Fitting a nanobody to a flavin reductase family protein

A binding site that mixes aromatic rings, charged side chains and exposed backbone poses a problem of matching: a binder has to cover the greasy parts without stranding polar groups away from water. The target here, a flavin reductase family protein from Hyphomicrobiales, offered such a site to a nanobody of 123 residues. Nothing was measured in a lab; structures and outcomes alike came from computer prediction.

Target sequence: MSHNDIPRDDHRLTAAPVPAASSVTASTYRSAMAQVAAPVHIITTLCGDGRYGMTATAVCSVTDTPPRLLVCINRSSQSYERFLESRILAVNTVAANQQELAATFAGAGGVKDMTERFGQGRWDALETGAPILADAIASFDCRLVDSTRQSSHDVLFCEVIALKTTANVPPLLYFDRRFTSLTS

Starting nanobody: QVQLVETGGGLVQAGGSLRLSCAASGSTSSIFLMGWFRQAPGKEREFVATILLSDDNTYYADSVKGRFTISRDNGKNMVYLQMHSLKPEDTAIYYCAAIAAGFDSSGDDFDYWGQGTQVTVSS

Here is the predicted structure of the unmutated complex.
């Protein structure tokens, strides 16, 4: 007899009730994640003759043998298909004094046009042609080597083939739903 | 859920002024950015102004710079658009909009929209 209990309770506890498996909501999850301070990045690519980019915090180092990172991209982003088509990207870790540029690539000026977005800031290239932000904390120039779908997002695994760093520049952070920085 | 309600629209003569208000209610603590867009008959919706709620930095379309000012109440979920030197080409439905929930890489699209308020500028 499967589940003699009428409620779909998967656990029977002798001392305390089992927490509901569905008590975590998108809202409570986002609130909790807002307390996890994260570096701010601008993720960029070159696809055909166009440059594309967006601000993101979902970047993580995977391994250094070979150097590999991951980026999570929402499949509803206007640039999503361009990253998959080009199979290249750069992760530009933003400096505290570049907050306005990060805000622009997050939609702050209402600017969706990529020519206009990239008209702000100064952009170079390393190996792949993906735009490299001048004076960023670090820029990682990458090839897409694998991806996996996780509901609303794809996780893109990227091999770092070139990089650039800027010494002694404080990072831009996102914490408590705010841009902030380290003081040192 | 965030709900946005615009007020303050109306009819005004060219050269005149109006102040639009947007009240945000619901789960408003997650709002990162609020602003105003407008749509004239037969045209696409276009950007007017935004304000970052963390530091009150403001951004304007070139067509309204110097004439419009976006602001908000200290500690409240009210955002204002003060419009001066209005022109017939400012005639449109004005929409309040908001981005919530950080940078999950879809953050360059506004998540919440009001129903709009009509502004009509007569010559």
């Amino acid at each position: 007899m499967s589940h003699n209990d009428i409620p779909r309770d998967d656990h029977r506890l002798t001392a305390a009730p089992v927490p509901a498996a569905s008590s975590v909501t998108a809202s409570t999850y986002r609130s909790a994640m807002a307390q996890v301070a994260a570096p701010v990045h601008i993720i960029t690519t070159l696809c055909g003759d166009g440059r594309y980019g967006m601000t993101a915090t979902a970047v993580c180092s995977v391994t250094d043998t070979p150097p590999r990172l991951l980026v999570c991209i929402n499949r509803s982003s206007q640039s999503y298909e361009r990253f998959l088509e080009s199979r290249i990207l750069a992760v530009n870790t933003v400096a505290a004094n570049q907050q306005e540029l990060a805000a622009t690539f997050a939609g702050a000026g209402g600017v969706k046009d990529m020519t206009e977005r990239f008209g702000q800031g100064r952009w170079d290239a390393l190996e792949t042609g993906a735009p490299i932000l001048a004076d960023a904390i670090a820029s990682f120039d990458c090839r897409l080597v694998d991806s996996t779908r996780q509901s609303s997002h794809d996780v893109l695994f990227c091999e770092v083939i070139a990089l650039k760093t800027t010494a002694n520049v404080p990072p831009l952070l996102y914490f408590d739903r705010r841009f902030t920085s380290l003081t040192s | 859920q965030v709900q946005l309600v615009e007020t303050g629209g109306g009819l005004v003569q060219a050269g005149g002024s109006l102040r639009l208000s947007c009240a945000a209610s619901g789960s408003t603590s997650s709002i990162f950015l609020m602003g105003w867009f407008r749509q004239a008959p037969g045209k696409e919706r276009e950007f007017v102004a935004t304000i970052l709620l963390s530091d009150d930095n403001t951004y304007y379309a070139d067509s309204v710079k110097g004439r419009f000012t976006i602001s908000r109440d200290n500690g409240k979920n009210m955002v204002y658009l003060q419009m001066h030197s209005l022109k017939p080409e400012d005639t449109a439905i004005y929409y309040c909009a908001a981005i919530a929930a950080g940078f999950d890489s879809s953050g360059d699209d506004f998540d919440y929209w009001g129903q709009g308020t009509q502004v009509t500028v007569s010559s």

Residues are numbered sequentially along each chain, not by an antibody scheme. Each mutant was built from the current lead, initially this starting nanobody, and compared with it.

The first mutant was L33R, in CDR1, where leucine had rested against the target's A108. Taken on its own, L33R appeared to disfavor binding in the prediction. The complex could not be placed reliably, so the new contacts were unknown, but an alanine offers little to a long, charged side chain.

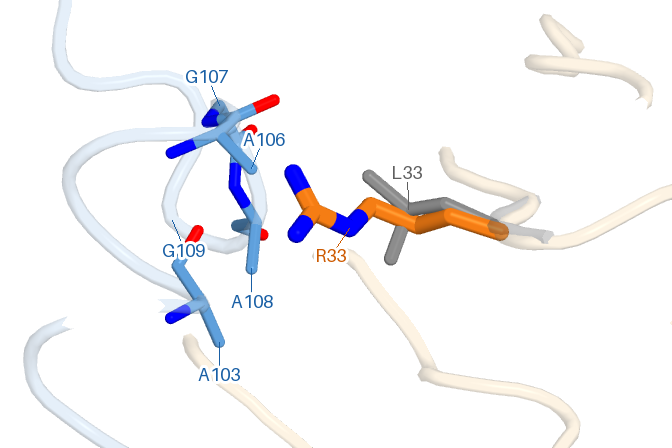
L33R near target A108 and G109, with the old side chain in gray, the new one in orange and target residues in blue. Each close-up shows one of several predicted models, with close polar atoms joined by dashes; the text follows the consensus of the predictions, so the two can differ.

Next came S29R+F103T+G107L. In CDR1, S29 had grazed the target's R177. In CDR3, F103 had nestled among target T55, A56, T57, A106, Y174 and F179, while G107 had brushed target A106 and G107. With this trio included, the binder was predicted to underperform the current lead. No trustworthy arrangement emerged. Losing the large ring was one plausible cause, and putting arginine beside arginine another.

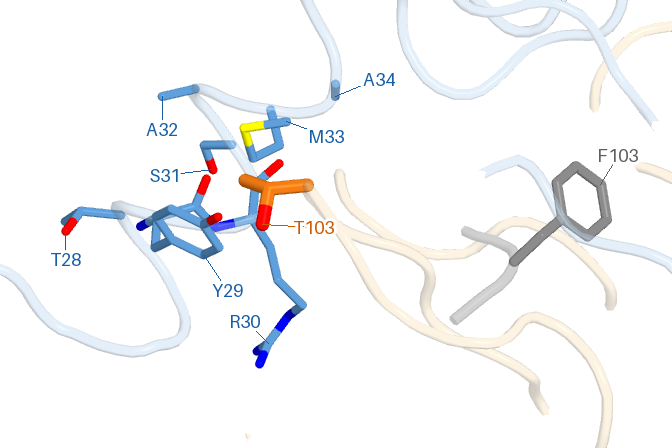
F103T, shown with target residues T28 through A34.

L33S+D55N+D108L altered all three CDRs. L33 had touched target A108, D55 had hydrogen-bonded to target Q99, and D108 had held target Q78 by a hydrogen bond and R117 by a salt bridge. Against the current lead, the combination lowered predicted affinity. The binding mode was uncertain; leucine cannot form a salt bridge, though blame could not be assigned to any one replacement.

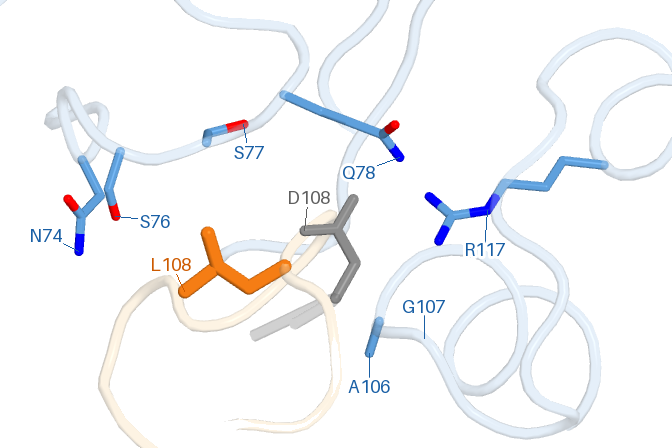
D108L with target Q78, A106 and R117.

F103R replaced just the ring lying between target T55, T57 and Y174. With it introduced, modelled affinity fell. There was no dependable structure to inspect, but the arginine may have left that largely nonpolar patch poorly covered.

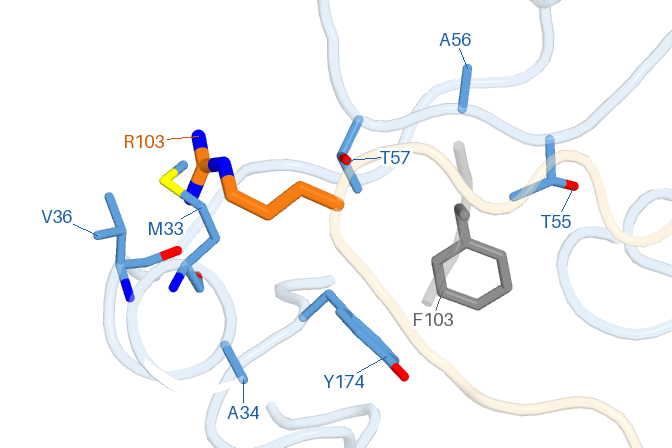
F103R with target T55, A56, T57 and Y174.

S54L changed a CDR2 serine that had sat against target R178. By itself, it appeared to disfavor modelled binding. The geometry was unresolved, although a branched hydrocarbon seemed a poor match for such a polar spot.

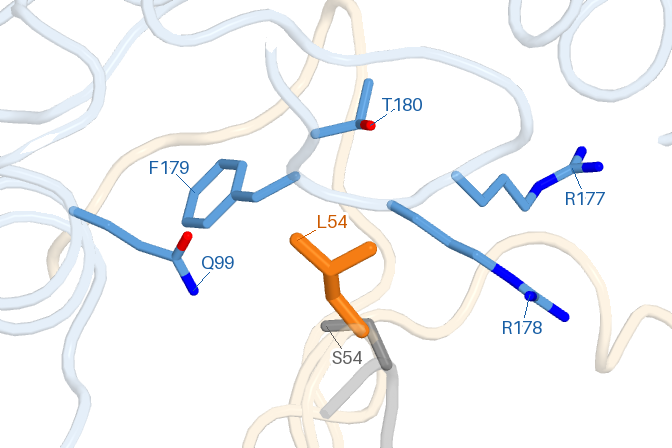
S54L beside target R177, R178 and F179.

T50Q+D55H+Y59F reworked more of CDR2. T50 had skimmed target A108 and G109, D55 had bonded to target Q99, and Y59 had lain on A108 and G109 while hydrogen-bonding to target E100. A binder carrying all three was expected to trail the current lead. Again the model found no convincing fit. Phenylalanine lacks tyrosine's hydroxyl, a possible cost that could not be separated from the other two.

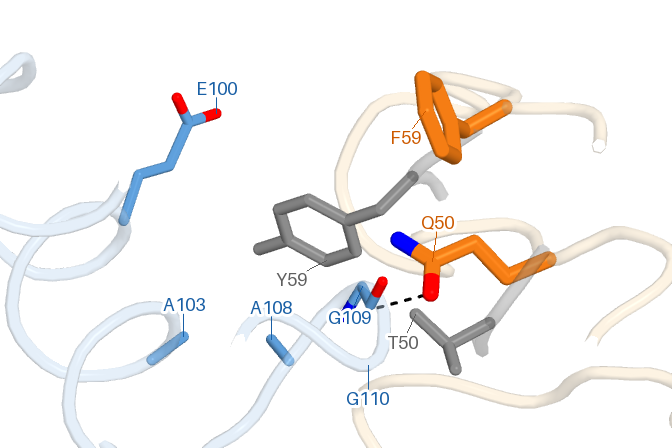
T50Q and Y59F with target E100, A108 and G109.

S106G removed a CDR3 side chain that had leaned on target N74. With the current lead as the baseline, it raised predicted affinity and was carried forward. G106 made a backbone-to-backbone hydrogen bond with N74. The binder's backbone bond to target H153 shifted from D104 to S105, and its D108 settled against target A106. Glycine's flexibility probably let the loop approach in a more comfortable shape.

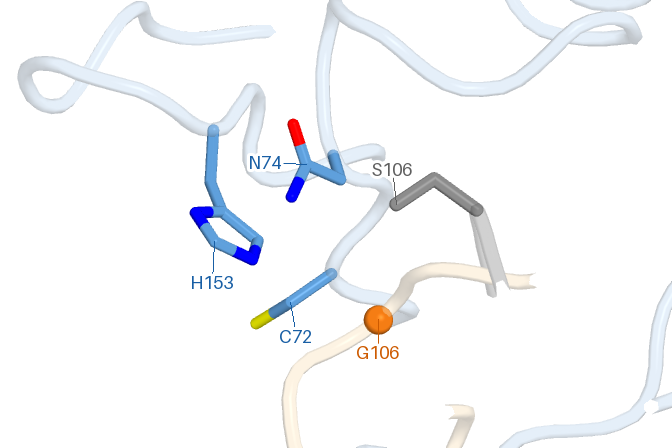
S106G with target C72, N74 and H153.

In F32L+N57S+D104S, the outgoing F32 had contacted target A106 and Y174, N57 had hydrogen-bonded to target E100, and D104 had rested on Y174. With these introduced, computed affinity fell sharply. No credible complex resulted. Shrinking three contacting side chains together may have removed too much surface.

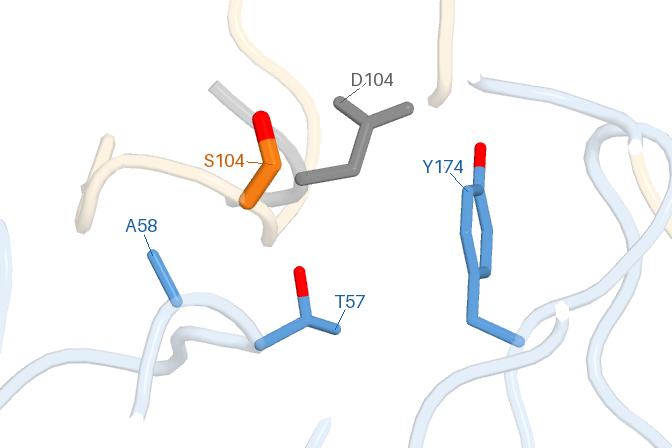
D104S with target T57, A58 and Y174.

F103R was then tried alongside G106, with the phenylalanine still spanning target T55 to T57, A106, Y174 and F179. On its own, it appeared to disfavor predicted binding strongly. The nanobody's position was again uncertain, and the added glycine evidently did not make up for the missing ring.

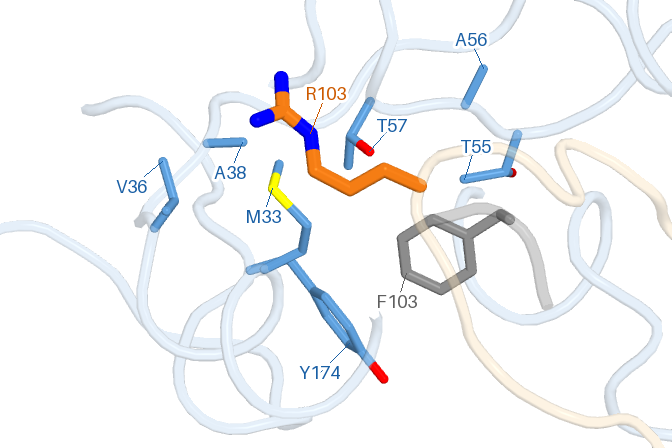
F103R with target V36, T55, T57 and Y174.

S29D changed a serine with only glancing contacts to target S27, S31 and R177. With it included, the binder was predicted to outbind the current lead, and it was kept. The backbone of D29 hydrogen-bonded to R177. A negative charge probably suited the neighboring target arginines, R30 and R177, and salt bridges to both appeared in later models.

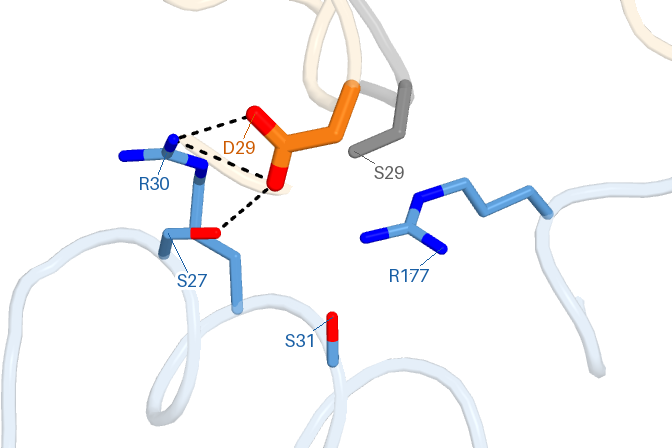
S29D with target S27, R30, S31 and R177.

F103R was tested with both D29 and G106 present, replacing the same ring on the patch around target T57 and Y174. Relative to the current lead, it lowered modelled affinity. R103 found no lasting partner. The binder's D55 gained a hydrogen bond to target Q99, while its I99 lost touch with target G107. The ring's packing had apparently been given up with little in return.

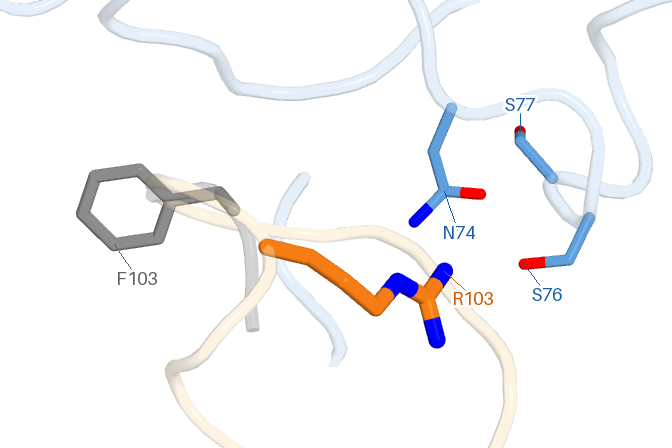
F103R, shown with target N74, S76 and S77.

G102F+F103R+D104L rewrote three consecutive CDR3 positions. G102 had made no consistent contact, F103 had occupied its usual patch, and D104 had lain against target Y174. With these introduced, predicted affinity rose, and all three joined the current lead.

F102 packed on the target's helical Y29, R30 and M33. R103 lay along M33, hydrogen-bonded to the backbone of target M33 and V36, and used its own backbone to bond to target T57. L104 covered target T55, T57, Y174 and F179, and the binder's L52 also reached F179. Leucine seemed to have inherited the old ring's job, freeing arginine to engage backbone carbonyls. That would explain why F103R had fared poorly alone, though this mutant could not divide the credit.

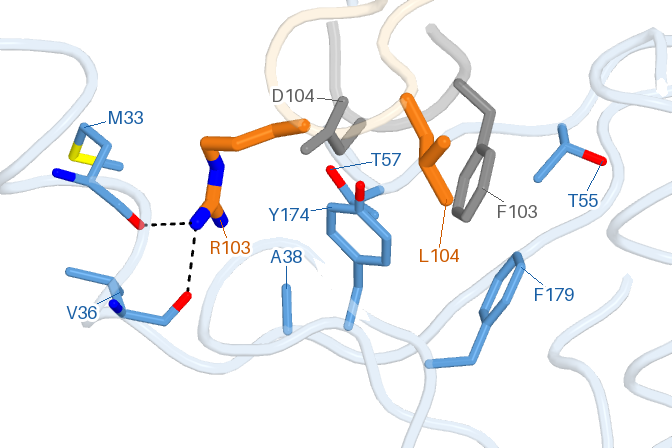
F103R and D104L with target M33, V36, T57, Y174 and F179.

F102S removed the new ring from target Y29, R30 and M33. Taken alone, it appeared to disfavor computed binding heavily. S102 hydrogen-bonded to the backbone of R30 and touched R30 and target A34. The binder gained contacts with target Y174 and T57, but its D29 lost the salt bridge to R30, and its L52 and I99 lost their packing. A small polar group apparently could not replace broad contact with the helix.

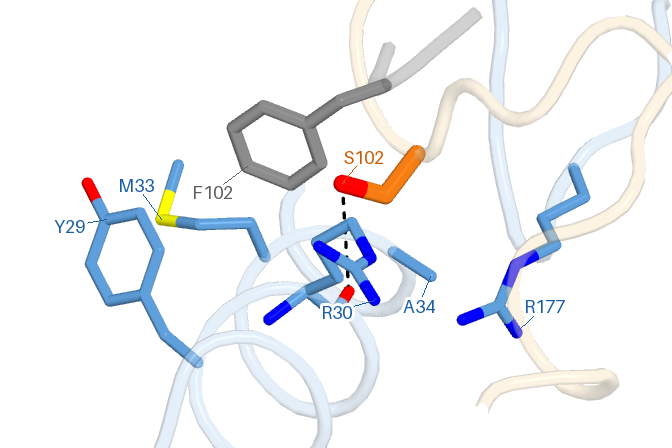
F102S with target Y29, R30, M33 and A34.

G107D added a side chain where the binder's glycine had only brushed target A106. With it included, the binder was expected to fall short of the current lead. D107 merely grazed target S76 and A106. The binder's G106 gained a backbone bond with target T55, but R103 lost its bonds to target M33 and V36, and S105 its bond to target H153. The aspartate may have bent the loop out of a shape that glycine allowed.

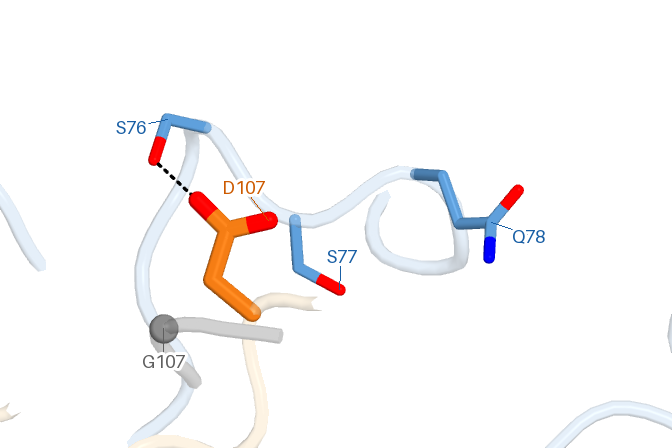
G107D with target S76, S77 and Q78.

S54N revisited the serine beside target R178. Compared with the current lead, it raised predicted affinity and was retained. N54 packed against target R177 and hydrogen-bonded to its backbone. Elsewhere, the binder's S30 met target R30, F32 met Y174, and L104 reached V40. Asparagine is close to leucine in size, so its polar amide probably made the difference, although S54L had been tested in an earlier background.

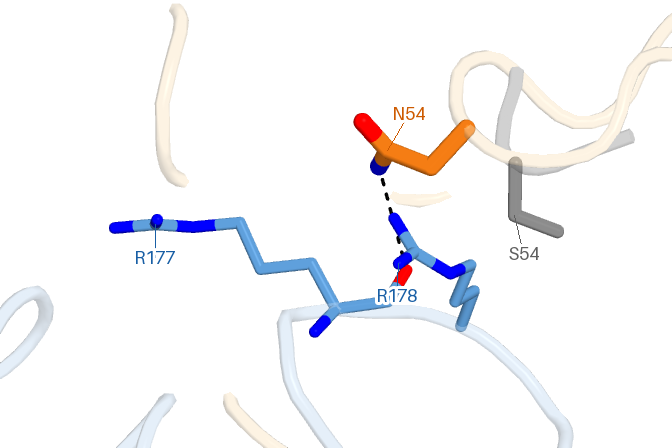
S54N with target R177 and R178.

D108E lengthened an aspartate that had hydrogen-bonded to target S77, packed on A106 and formed a salt bridge with R117. With it introduced, modelled affinity dropped steeply. E108 only skimmed target T55 and A106. Despite some new contacts elsewhere, the binder's D29 also lost its salt bridges to target R30 and R177. The charge was unchanged, so the extra methylene probably spoiled a close geometric fit.

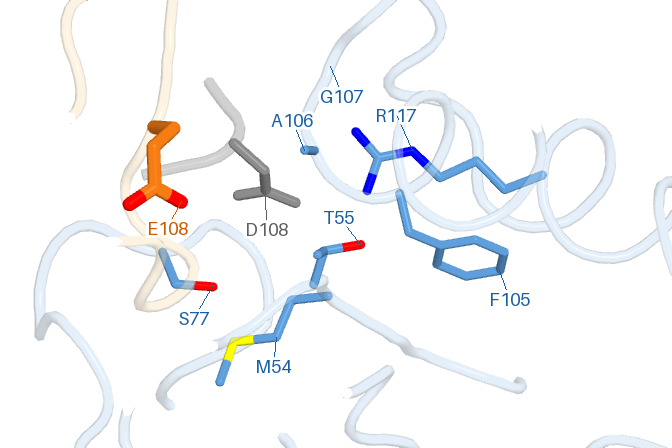
D108E with target T55, S77, A106 and R117.

The best design overall was therefore S29D+S54N+G102F+F103R+D104L+S106G. It was predicted to bind far better than the starting nanobody, with a confidently modelled interface.

Final nanobody: QVQLVETGGGLVQAGGSLRLSCAASGSTDSIFLMGWFRQAPGKEREFVATILLNDDNTYYADSVKGRFTISRDNGKNMVYLQMHSLKPEDTAIYYCAAIAAFRLSGGDDFDYWGQGTQVTVSS

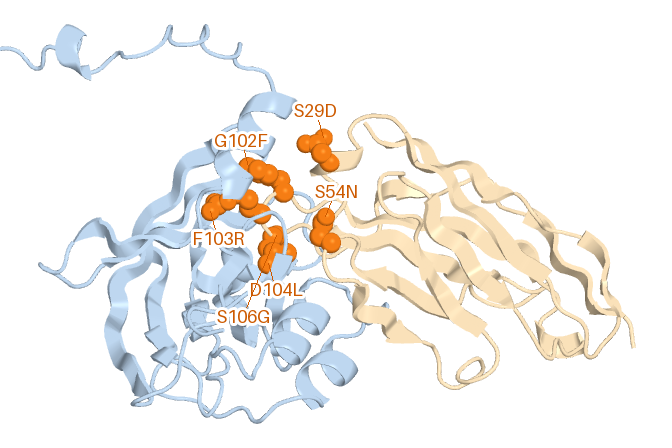
The final complex, with the target in pale blue, the binder in pale orange and side chains that differ from the start as orange spheres.

For this target, the predictions favored a CDR3 with an aromatic ring at 102 against the target's Y29, R30 and M33, and a hydrophobic side chain on the target's T55, T57, Y174 and F179 patch. Arginine at binder position 103 was favored only in company with F102 and L104. Glycine suited binder positions 106 and 107, and aspartate at 108 had the reach for target S77 and R117.

Around that core, the models favored an acid at binder position 29 facing target R30 and R177, and a small amide at 54 for the backbone of R177. The binder's F32, L33, F47, Y59 and D109 supplied further contacts, though only L33 was tested alone. The predictions argued against arginine at 33, leucine at 54, serine at 102, aspartate at 107, a longer acid at 108, and removing the ring at 103 without another side chain to cover its patch.